# Reading an interface one substitution at a time: a nanobody against a PqqD family protein

An arginine stands on a strand of this target, flanked by two histidines and followed by a leucine and an asparagine. Charge, aromatic rings, grease and polar backbone all sit within a few residues of one another, so a binder here has to satisfy several kinds of chemistry at once. The target is a PqqD family protein from Neoroseomonas, and the binder is a nanobody of 125 residues.

Target sequence: MTVSISVFCPTDCFRLEPGVRLRPVPELGHCLAYTPARPALHRLNPSAWLLAELADGRPLAAIAADFGEAMAEIGGEAKLSDVEAALVGLIELGIVGKLATPATEGSQNA

Starting binder sequence: QVQLVESGGGVVQTGDSLMLSCTVSGHISSSSSVGWFRQTPRKQREFVAAILWAGTAAIYGNSVKGRFTVSRDNAKNMVYLRMNSLKPEDTAVYFCAVNEWVSLLDISEKDFDYWGQGTQVTVSS

Binder numbering simply runs along the chain shown, not by an antibody scheme. Both the structures and the outcomes in this talk are computed by a prediction model; no experiment has checked them.

That arginine is target Arg43. In the starting model, the binder's third loop lies along its strand: Val102 pairs backbone to backbone with target Arg43 and Asn45, while Trp101 covers target His30, Arg43 and Asn45. Further along the loop, Leu105 reaches target Phe67, Asp82 and Ala86, and Asp106 hydrogen-bonds to target Asn45 and Ser47. The second loop meets a target helix, where Leu52 rests against Gly89 and Leu93 and Thr56 bonds to Glu92. The first loop adds Ser31 against target His42.

Each variant below is compared with the best design so far, which I call the reference. Try to guess each outcome before reading on.

## T56S and E100D

The first variant shortens two side chains. Thr56, in the second loop, hydrogen-bonds to target Glu92 through both its backbone and its side chain. Glu100, in the third loop, only grazes target Arg43.

The pair is predicted to be neutral, and the reference stays as it is. Ser56 keeps both bonds to target Glu92, and Asp100 still grazes target Arg43. A likely reason is that each substitution preserves the key chemistry: a hydroxyl in one case, a negative charge in the other.

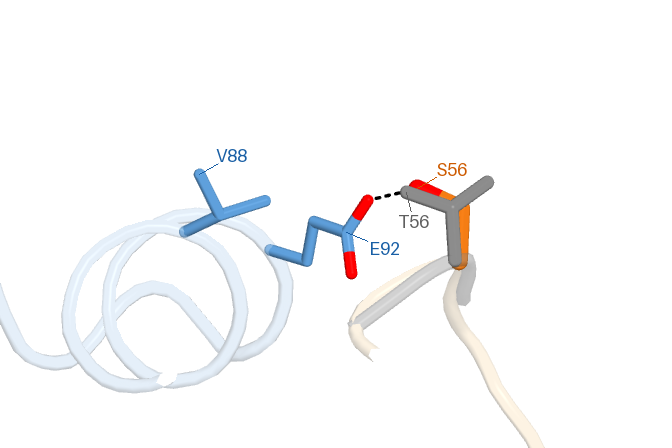
Close-up of T56S, with the old side chain gray, the new one orange, and target residues Val88 and Glu92 blue. Dashes in these pictures mark polar contacts in a single prediction; only those that persist from model to model count as bonds in the text.

## S31I and L105H

Here one substitution makes a side chain greasier and the other makes one more polar. Ser31 rests against target His42. Leu105 sits among target Ser47, Phe67, Asp82 and Ala86, with its backbone bonded to Ser47.

This variant is predicted to bind worse, so the reference is kept. Ile31 has no steady contact with the target. His105 gains a side-chain bond to the backbone of target Glu77 but loses Ala86, and binder Glu100 now forms a salt bridge with target Arg43. The new polar contacts evidently don't compensate; perhaps a polar ring suits the partly greasy site around Phe67 less well than leucine does.

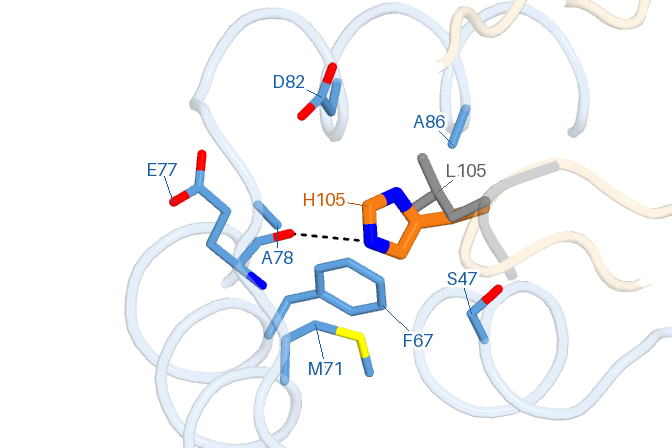
Close-up of L105H with target residues Ser47, Phe67, Met71, Glu77, Ala78, Asp82 and Ala86.

## G55H and S103E

Both substitutions enlarge residues that do little in the reference. Gly55, in the second loop, lightly meets target Glu92, and Ser103, in the third, lightly meets target Asn45.

The variant scores below the reference, which therefore stands. The model gives no trustworthy placement for either new side chain, so there are no new contacts to interpret. One possibility is that the added bulk is hard to fit in at one or both places.

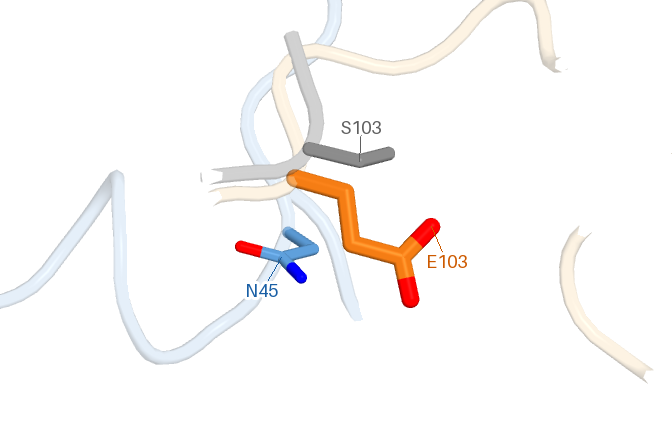
Close-up of S103E with target residue Asn45.

## L104G and D111W

One side chain disappears and a large one arrives, both in the third loop. Leu104 rests against target Ala86. Asp111, near the loop's end, has no steady contact with the target.

Predicted affinity increases, and this variant becomes the new reference. Trp111 now covers target Asn45 and Pro46, while the backbone of Gly104 bonds to Asn45 and Ser47. Val102 also reaches target His42, and Leu105 trades Ala86 for Ala78. The broad aromatic surface of Trp111 probably contributes, but the two substitutions arrive together and can't be credited separately.

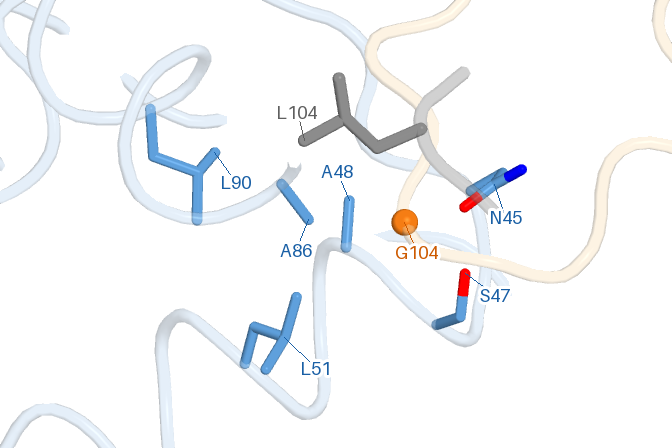
Close-up of L104G with target residues Asn45, Ser47, Ala48, Leu51, Ala86 and Leu90.

## S31K and S103T

In the new reference, Ser31 touches target His42 and Leu93, and Ser103 hydrogen-bonds to target Asn45. This variant puts a long, positively charged side chain at the first position and adds one methyl group at the second.

The pair is predicted to be strongly deleterious; the reference is unchanged. Neither new residue is placed reliably. Lysine is the more drastic change, and its length and charge may suit the spot beside His42 poorly, though nothing here separates it from S103T.

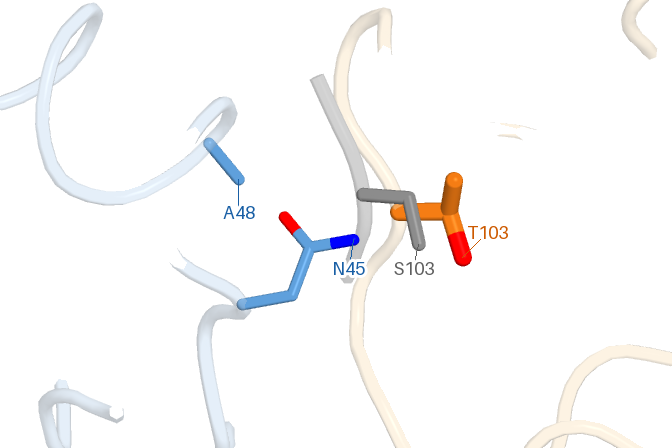
Close-up of S103T with target residues Asn45 and Ala48.

## L105I and D106L

These are neighbors in the third loop. Leu105 lies against target Phe67, Ala78 and Asp82, with a backbone bond to Ser47. Asp106 bonds to Ser47 through both backbone and side chain, and its side chain also reaches Asn45.

The variant scores far below the reference, which carries on. With no reliable pose for either residue, the contacts can't say which substitution matters. Leucine at 106 can't make the side-chain hydrogen bonds of aspartate, but that is only a candidate explanation.

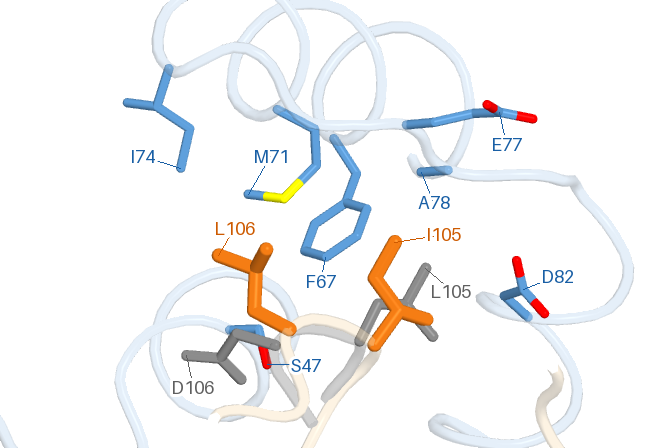
Close-up of L105I and D106L with target residues Ser47, Phe67, Met71, Ile74, Glu77, Ala78 and Asp82.

## L105I and D106N

The same isoleucine returns, now beside asparagine, which resembles aspartate in shape but has no charge. The old contacts are those just described: Leu105 in its partly greasy site, Asp106 bonded to target Asn45 and Ser47.

Predicted affinity drops sharply, and the reference stays. This time the pose is readable. Ile105 keeps every listed contact of Leu105, while Asn106 retains only its backbone bond to target Ser47. The side-chain bonds are gone, yet the contacts alone don't explain so large a fall.

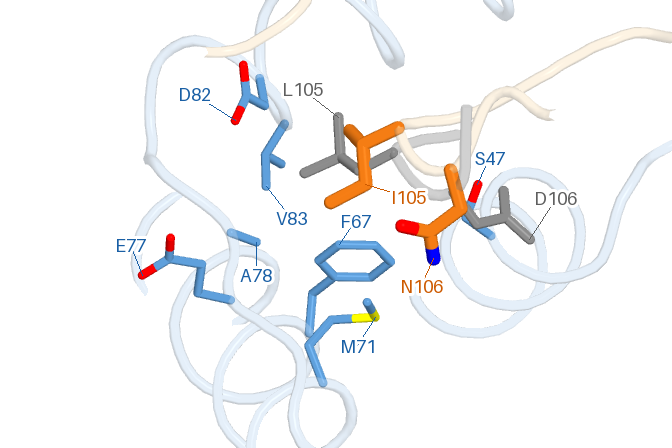
Close-up of L105I and D106N with target residues Ser47, Phe67, Met71, Glu77, Ala78, Asp82 and Val83.

## V102I and D106L

Val102 is the strand-pairing residue. Its backbone bonds with that of target Arg43 and Asn45, and its side chain touches His42, Leu44 and Leu93. Isoleucine adds a single carbon there, while Asp106 again gives way to leucine.

This combination is predicted to be very harmful, leaving the reference in place. Neither residue has a dependable pose. The extra carbon may be too much for a tight fit, but D106L is present too, and the contacts don't settle the matter.

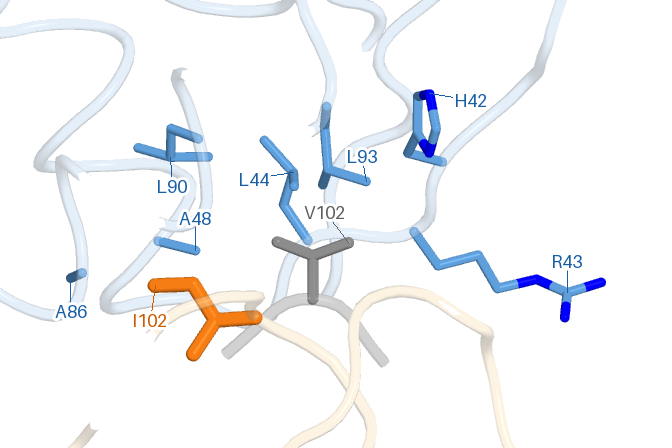
Close-up of V102I with target residues His42, Arg43, Leu44, Ala48, Ala86, Leu90 and Leu93.

## A57S and V102I

V102I appears again, with a different partner. Ala57, in the second loop, rests against target Val88 and holds Glu92 with a backbone bond. Serine is only slightly larger but brings a hydroxyl.

The variant is predicted to bind much worse, and the reference is retained. Once more, neither new residue is placed with confidence. A polar group facing target Val88 could be a poor match, though the share of each substitution remains unknown.

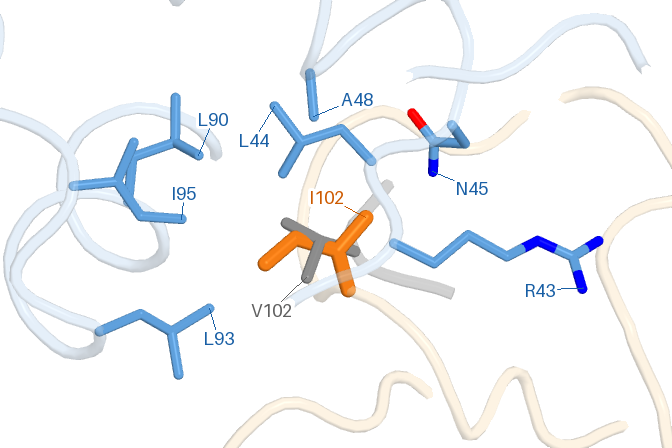
Close-up of V102I with target residues Arg43, Leu44, Asn45, Ala48, Leu90, Leu93 and Ile95.

## W101N and W111Y

Both third-loop tryptophans change. Trp101 covers target His30, Arg43, Leu44 and Asn45; Trp111 covers Asn45 and Pro46. Asparagine is small and polar, while tyrosine is still aromatic but smaller than tryptophan.

The outcome is a large predicted loss, so the reference holds. No reliable pose emerges for either residue. The likely reason is lost aromatic surface, most obviously at 101, where no ring remains.

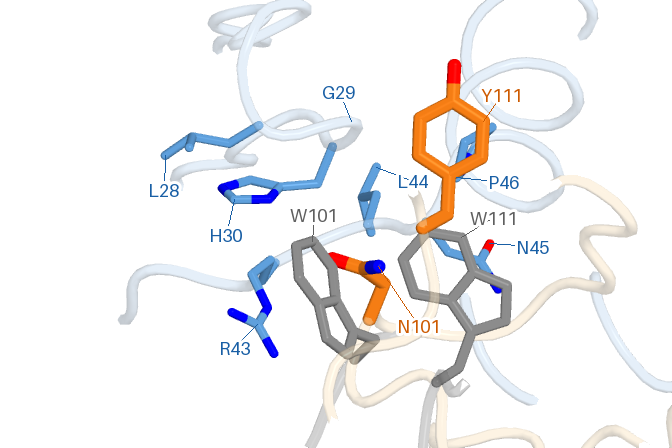
Close-up of W101N and W111Y with target residues Leu28, Gly29, His30, Arg43, Leu44, Asn45 and Pro46.

## L52S and E100W

Leu52, in the second loop, lies against target Gly89 and Leu93. Glu100 barely meets target Arg43. The variant replaces the first with a small polar residue and the second with a large aromatic one.

It is predicted to be severely deleterious, and the reference doesn't move. The model offers no trustworthy contacts for either. Serine can't supply leucine's greasy surface against target Leu93, which may be part of the story; the effect of Trp100 can't be separated out.

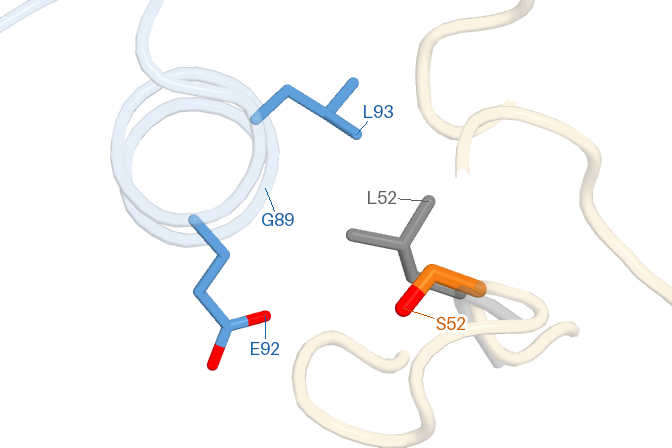
Close-up of L52S, the variant laid onto the reference's pose, with target residues Gly89, Glu92 and Leu93.

## T56S and A57S

Two adjacent second-loop residues both become serine. Thr56 holds target Glu92 by backbone and side chain. Ala57 touches Val88 and also bonds to Glu92 through its backbone.

The pair is predicted to be harmful, though less drastically than several before it, and the reference remains. Ser56 keeps both bonds. Ser57 loses its old contacts and instead bonds through its side chain to the backbone of target Ala85. Elsewhere, Asp106 loses its side-chain bonds to Asn45 and Ser47. Since Ser56 changes so little, the shift at 57 is the likelier cause.

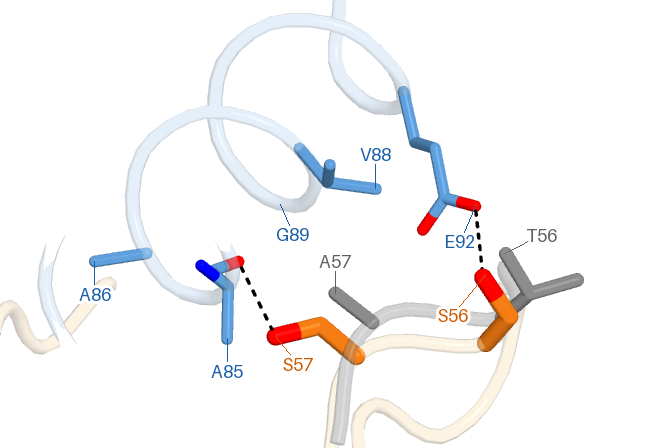
Close-up of A57S and T56S with target residues Ala85, Ala86, Val88, Gly89 and Glu92.

## S103L and D106Y

Ser103 hydrogen-bonds to target Asn45, and Asp106 makes its familiar set of bonds to Asn45 and Ser47. Leucine and tyrosine are both much larger than the residues they replace.

The variant is predicted to be neutral: it scores level with the reference, which is kept. Leu103 now rests against target Asn45, and Tyr106 retains only the backbone bond to Ser47. The packing gained at 103 may offset the bonds lost at 106. In this setting, at least, aspartate's side-chain bonds don't appear indispensable.

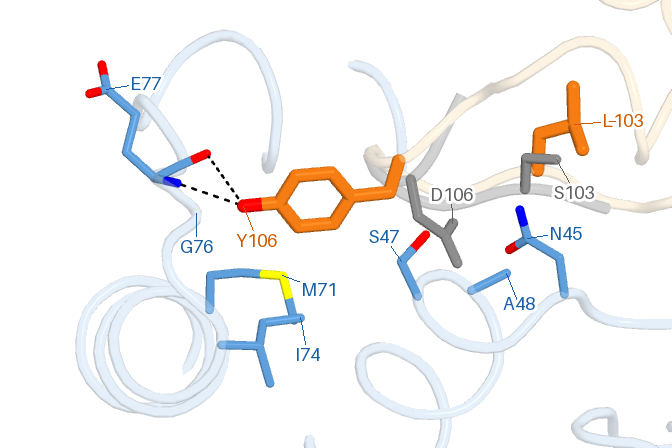
Close-up of D106Y and S103L with target residues Asn45, Ser47, Ala48, Met71, Ile74, Gly76 and Glu77.

## A57L and G104L

Two small residues become leucine. Ala57 touches target Val88 and bonds to Glu92 through its backbone. Gly104 has no side chain, but its backbone bonds to target Asn45 and Ser47.

The pair is predicted to be beneficial, and this variant is the new reference. Leu57 lies against target Ala85 and Gly89 and keeps the bond to Glu92. Leu104 reaches Ala86, Gly89 and Leu90, and Leu105 regains Ala86. There are costs: binder Lys65 loses its salt bridge with target Asp82, Ser103 swaps its hydrogen bond to Asn45 for simple contact, and Leu105 loses its backbone bond to Ser47. The added greasy surface against the helix probably outweighs them, with credit shared between the two leucines.

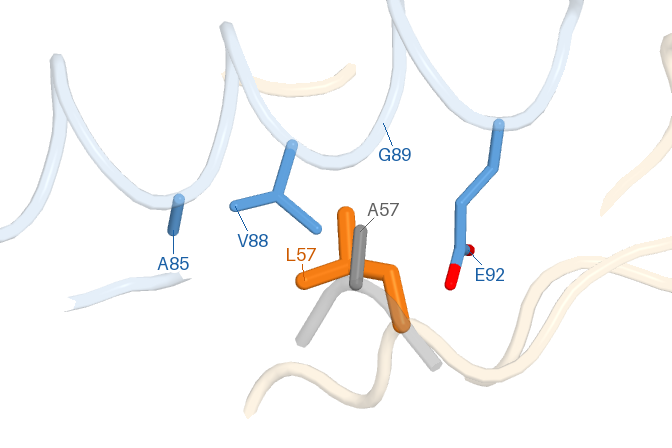
Close-up of A57L with target residues Ala85, Val88, Gly89 and Glu92.

## W101D and S103G

In the updated reference, Trp101 still covers target His30, Arg43, Leu44 and Asn45, and Ser103 touches Asn45. Aspartate offers a negative charge near target Arg43; glycine removes a side chain.

Predicted affinity decreases heavily, and the reference survives. Neither residue is placed reliably. Aspartate has far less surface than tryptophan, which probably hurts, but S103G may contribute.

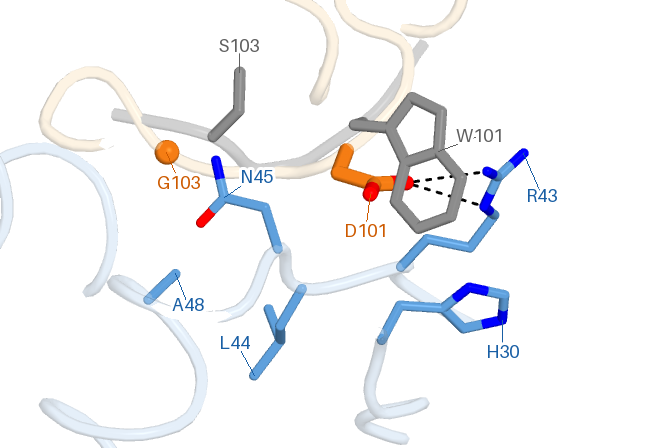
Close-up of W101D and S103G with target residues His30, Arg43, Leu44, Asn45 and Ala48.

## A58T and W101D

The same aspartate comes with a new partner. Ala58, in the second loop, has no steady contact with the target; Trp101 has the broad contacts just described.

This variant also scores far below the reference, which stays put. Now the pose is visible: Asp101 does form a salt bridge with target Arg43, while Thr58 merely grazes Thr2 of the target. Contact with His30, Leu44 and Asn45 is gone, and binder Leu52 loses Gly89. One salt bridge seemingly can't replace the surface tryptophan provides.

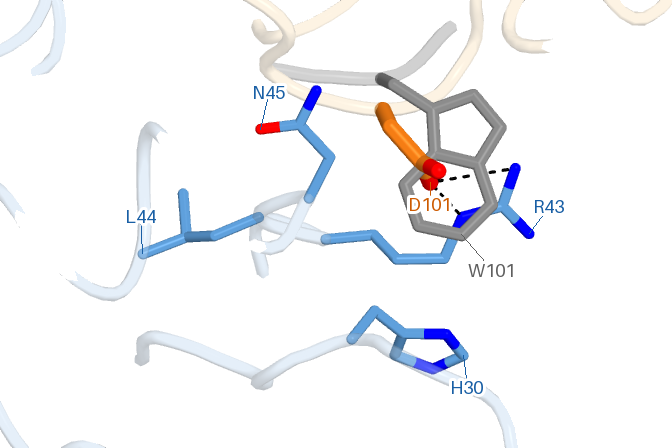
Close-up of W101D with target residues His30, Arg43, Leu44 and Asn45.

## S103V and L104M

Ser103 touches target Asn45, and Leu104 lies against Ala86, Gly89 and Leu90. Valine is greasier than serine; methionine is longer and more flexible than leucine.

The pair is predicted to be strongly harmful, and the reference is unchanged. Met104 keeps all of leucine's contacts and adds target Ala48, but Val103 hardly meets Asn45, and binder Leu52 loses Gly89. More contact at 104 doesn't bring a better prediction, and the contacts don't fully explain why.

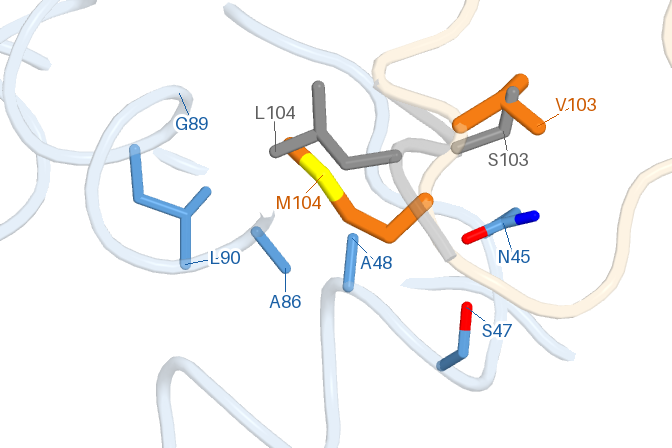
Close-up of L104M and S103V with target residues Asn45, Ser47, Ala48, Ala86, Gly89 and Leu90.

## W101D and S108G

Aspartate appears at 101 once more, again in place of the tryptophan over target His30, Arg43, Leu44 and Asn45. Its partner, Ser108, lies in the third loop without steady target contact.

A large loss is predicted, and the reference persists. Neither new residue has a dependable pose. The missing aromatic surface is again the plausible reason, although glycine could also loosen the loop.

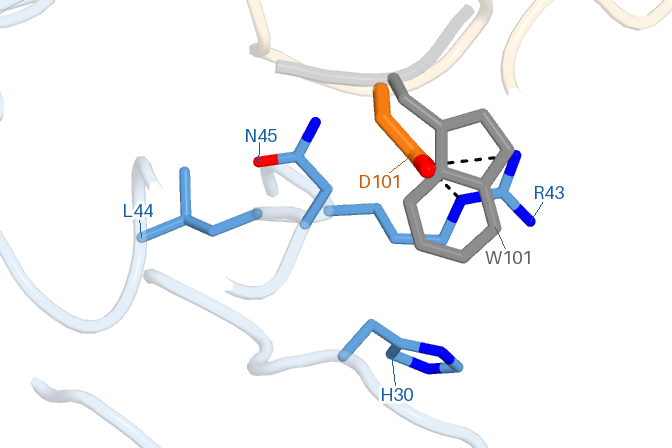
Close-up of W101D with target residues His30, Arg43, Leu44 and Asn45.

## A58T and W101Y

Trp101 now becomes tyrosine, a milder substitution that keeps an aromatic ring. Ala58, still without steady target contact, becomes threonine.

Even so, the variant is predicted to bind far worse, and the reference stays. Tyr101 touches target His30, Arg43 and Asn45 and gains a hydrogen bond to His30, but it loses Leu44. Thr58 finds no steady contact, and binder Leu52 again loses Gly89. Tyrosine's smaller surface may be insufficient here, with A58T as a possible accomplice.

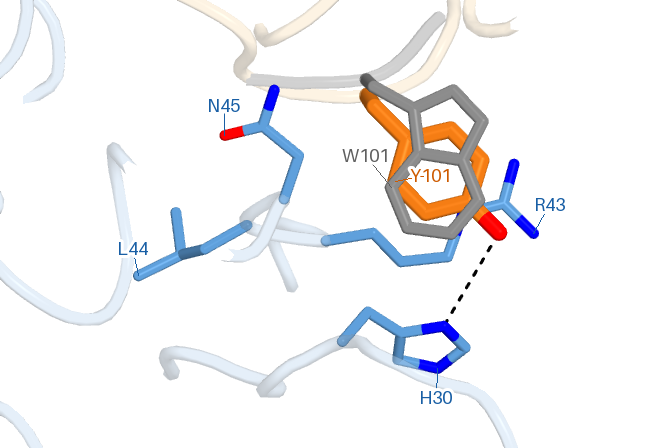
Close-up of W101Y with target residues His30, Arg43, Leu44 and Asn45.

## The design that remains

The best design is the variant that introduced A57L and G104L. Relative to the start, it carries just two changes, A57L and D111W, because position 104 has returned to leucine. It is predicted to be far better than the starting design, with moderate confidence in the modelled interface.

Final binder sequence: QVQLVESGGGVVQTGDSLMLSCTVSGHISSSSSVGWFRQTPRKQREFVAAILWAGTLAIYGNSVKGRFTVSRDNAKNMVYLRMNSLKPEDTAVYFCAVNEWVSLLDISEKWFDYWGQGTQVTVSS

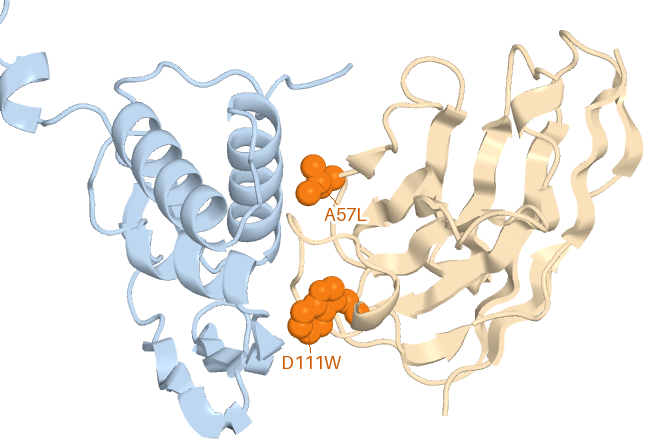
The whole final complex, with the target pale blue, the binder pale orange, and the side chains that differ from the start shown as orange spheres.

## What this target wants from a binder

Along the target's strand, the predictions favor tryptophan at binder position 101. Asparagine, aspartate and tyrosine all accompany large losses, always alongside another substitution. Broad aromatic cover over His30, Arg43, Leu44 and Asn45 seems to matter more than a single polar bond. Tryptophan at 111, over Asn45 and Pro46, also belongs to the favored design, though its benefit is never isolated.

Next to it, valine at 102 is the safer choice: it pairs with the strand, and both variants with isoleucine fare badly, each with a partner that may share the blame.

Against the helix, the predictions favor grease. Leucine at 57 appears in a gain, whereas serine there appears only in losses. Leucine at 52 complements Gly89 and Leu93, and its one replacement by serine comes with a large loss. At 104, both glycine and leucine occur in improved designs, so the surroundings matter; methionine occurs in a poor one. Position 56 needs a hydroxyl to hold Glu92, and threonine or serine can provide it.

Leucine remains the favored residue at 105, near Phe67 and Ala86, since histidine and isoleucine both appear only in losing combinations. At 106 the evidence is mixed: leucine and asparagine accompany large losses, but tyrosine is neutral alongside leucine at 103. Position 103 itself tolerates leucine in that pairing, while glutamate, threonine, glycine and valine all sit in losing pairs.

At 31, small, polar serine beside His42 is favored over isoleucine or lysine. As for what to avoid, the predictions warn most consistently against giving up the large ring at 101, and they advise caution with polar replacements where the binder meets the greasy face of the helix.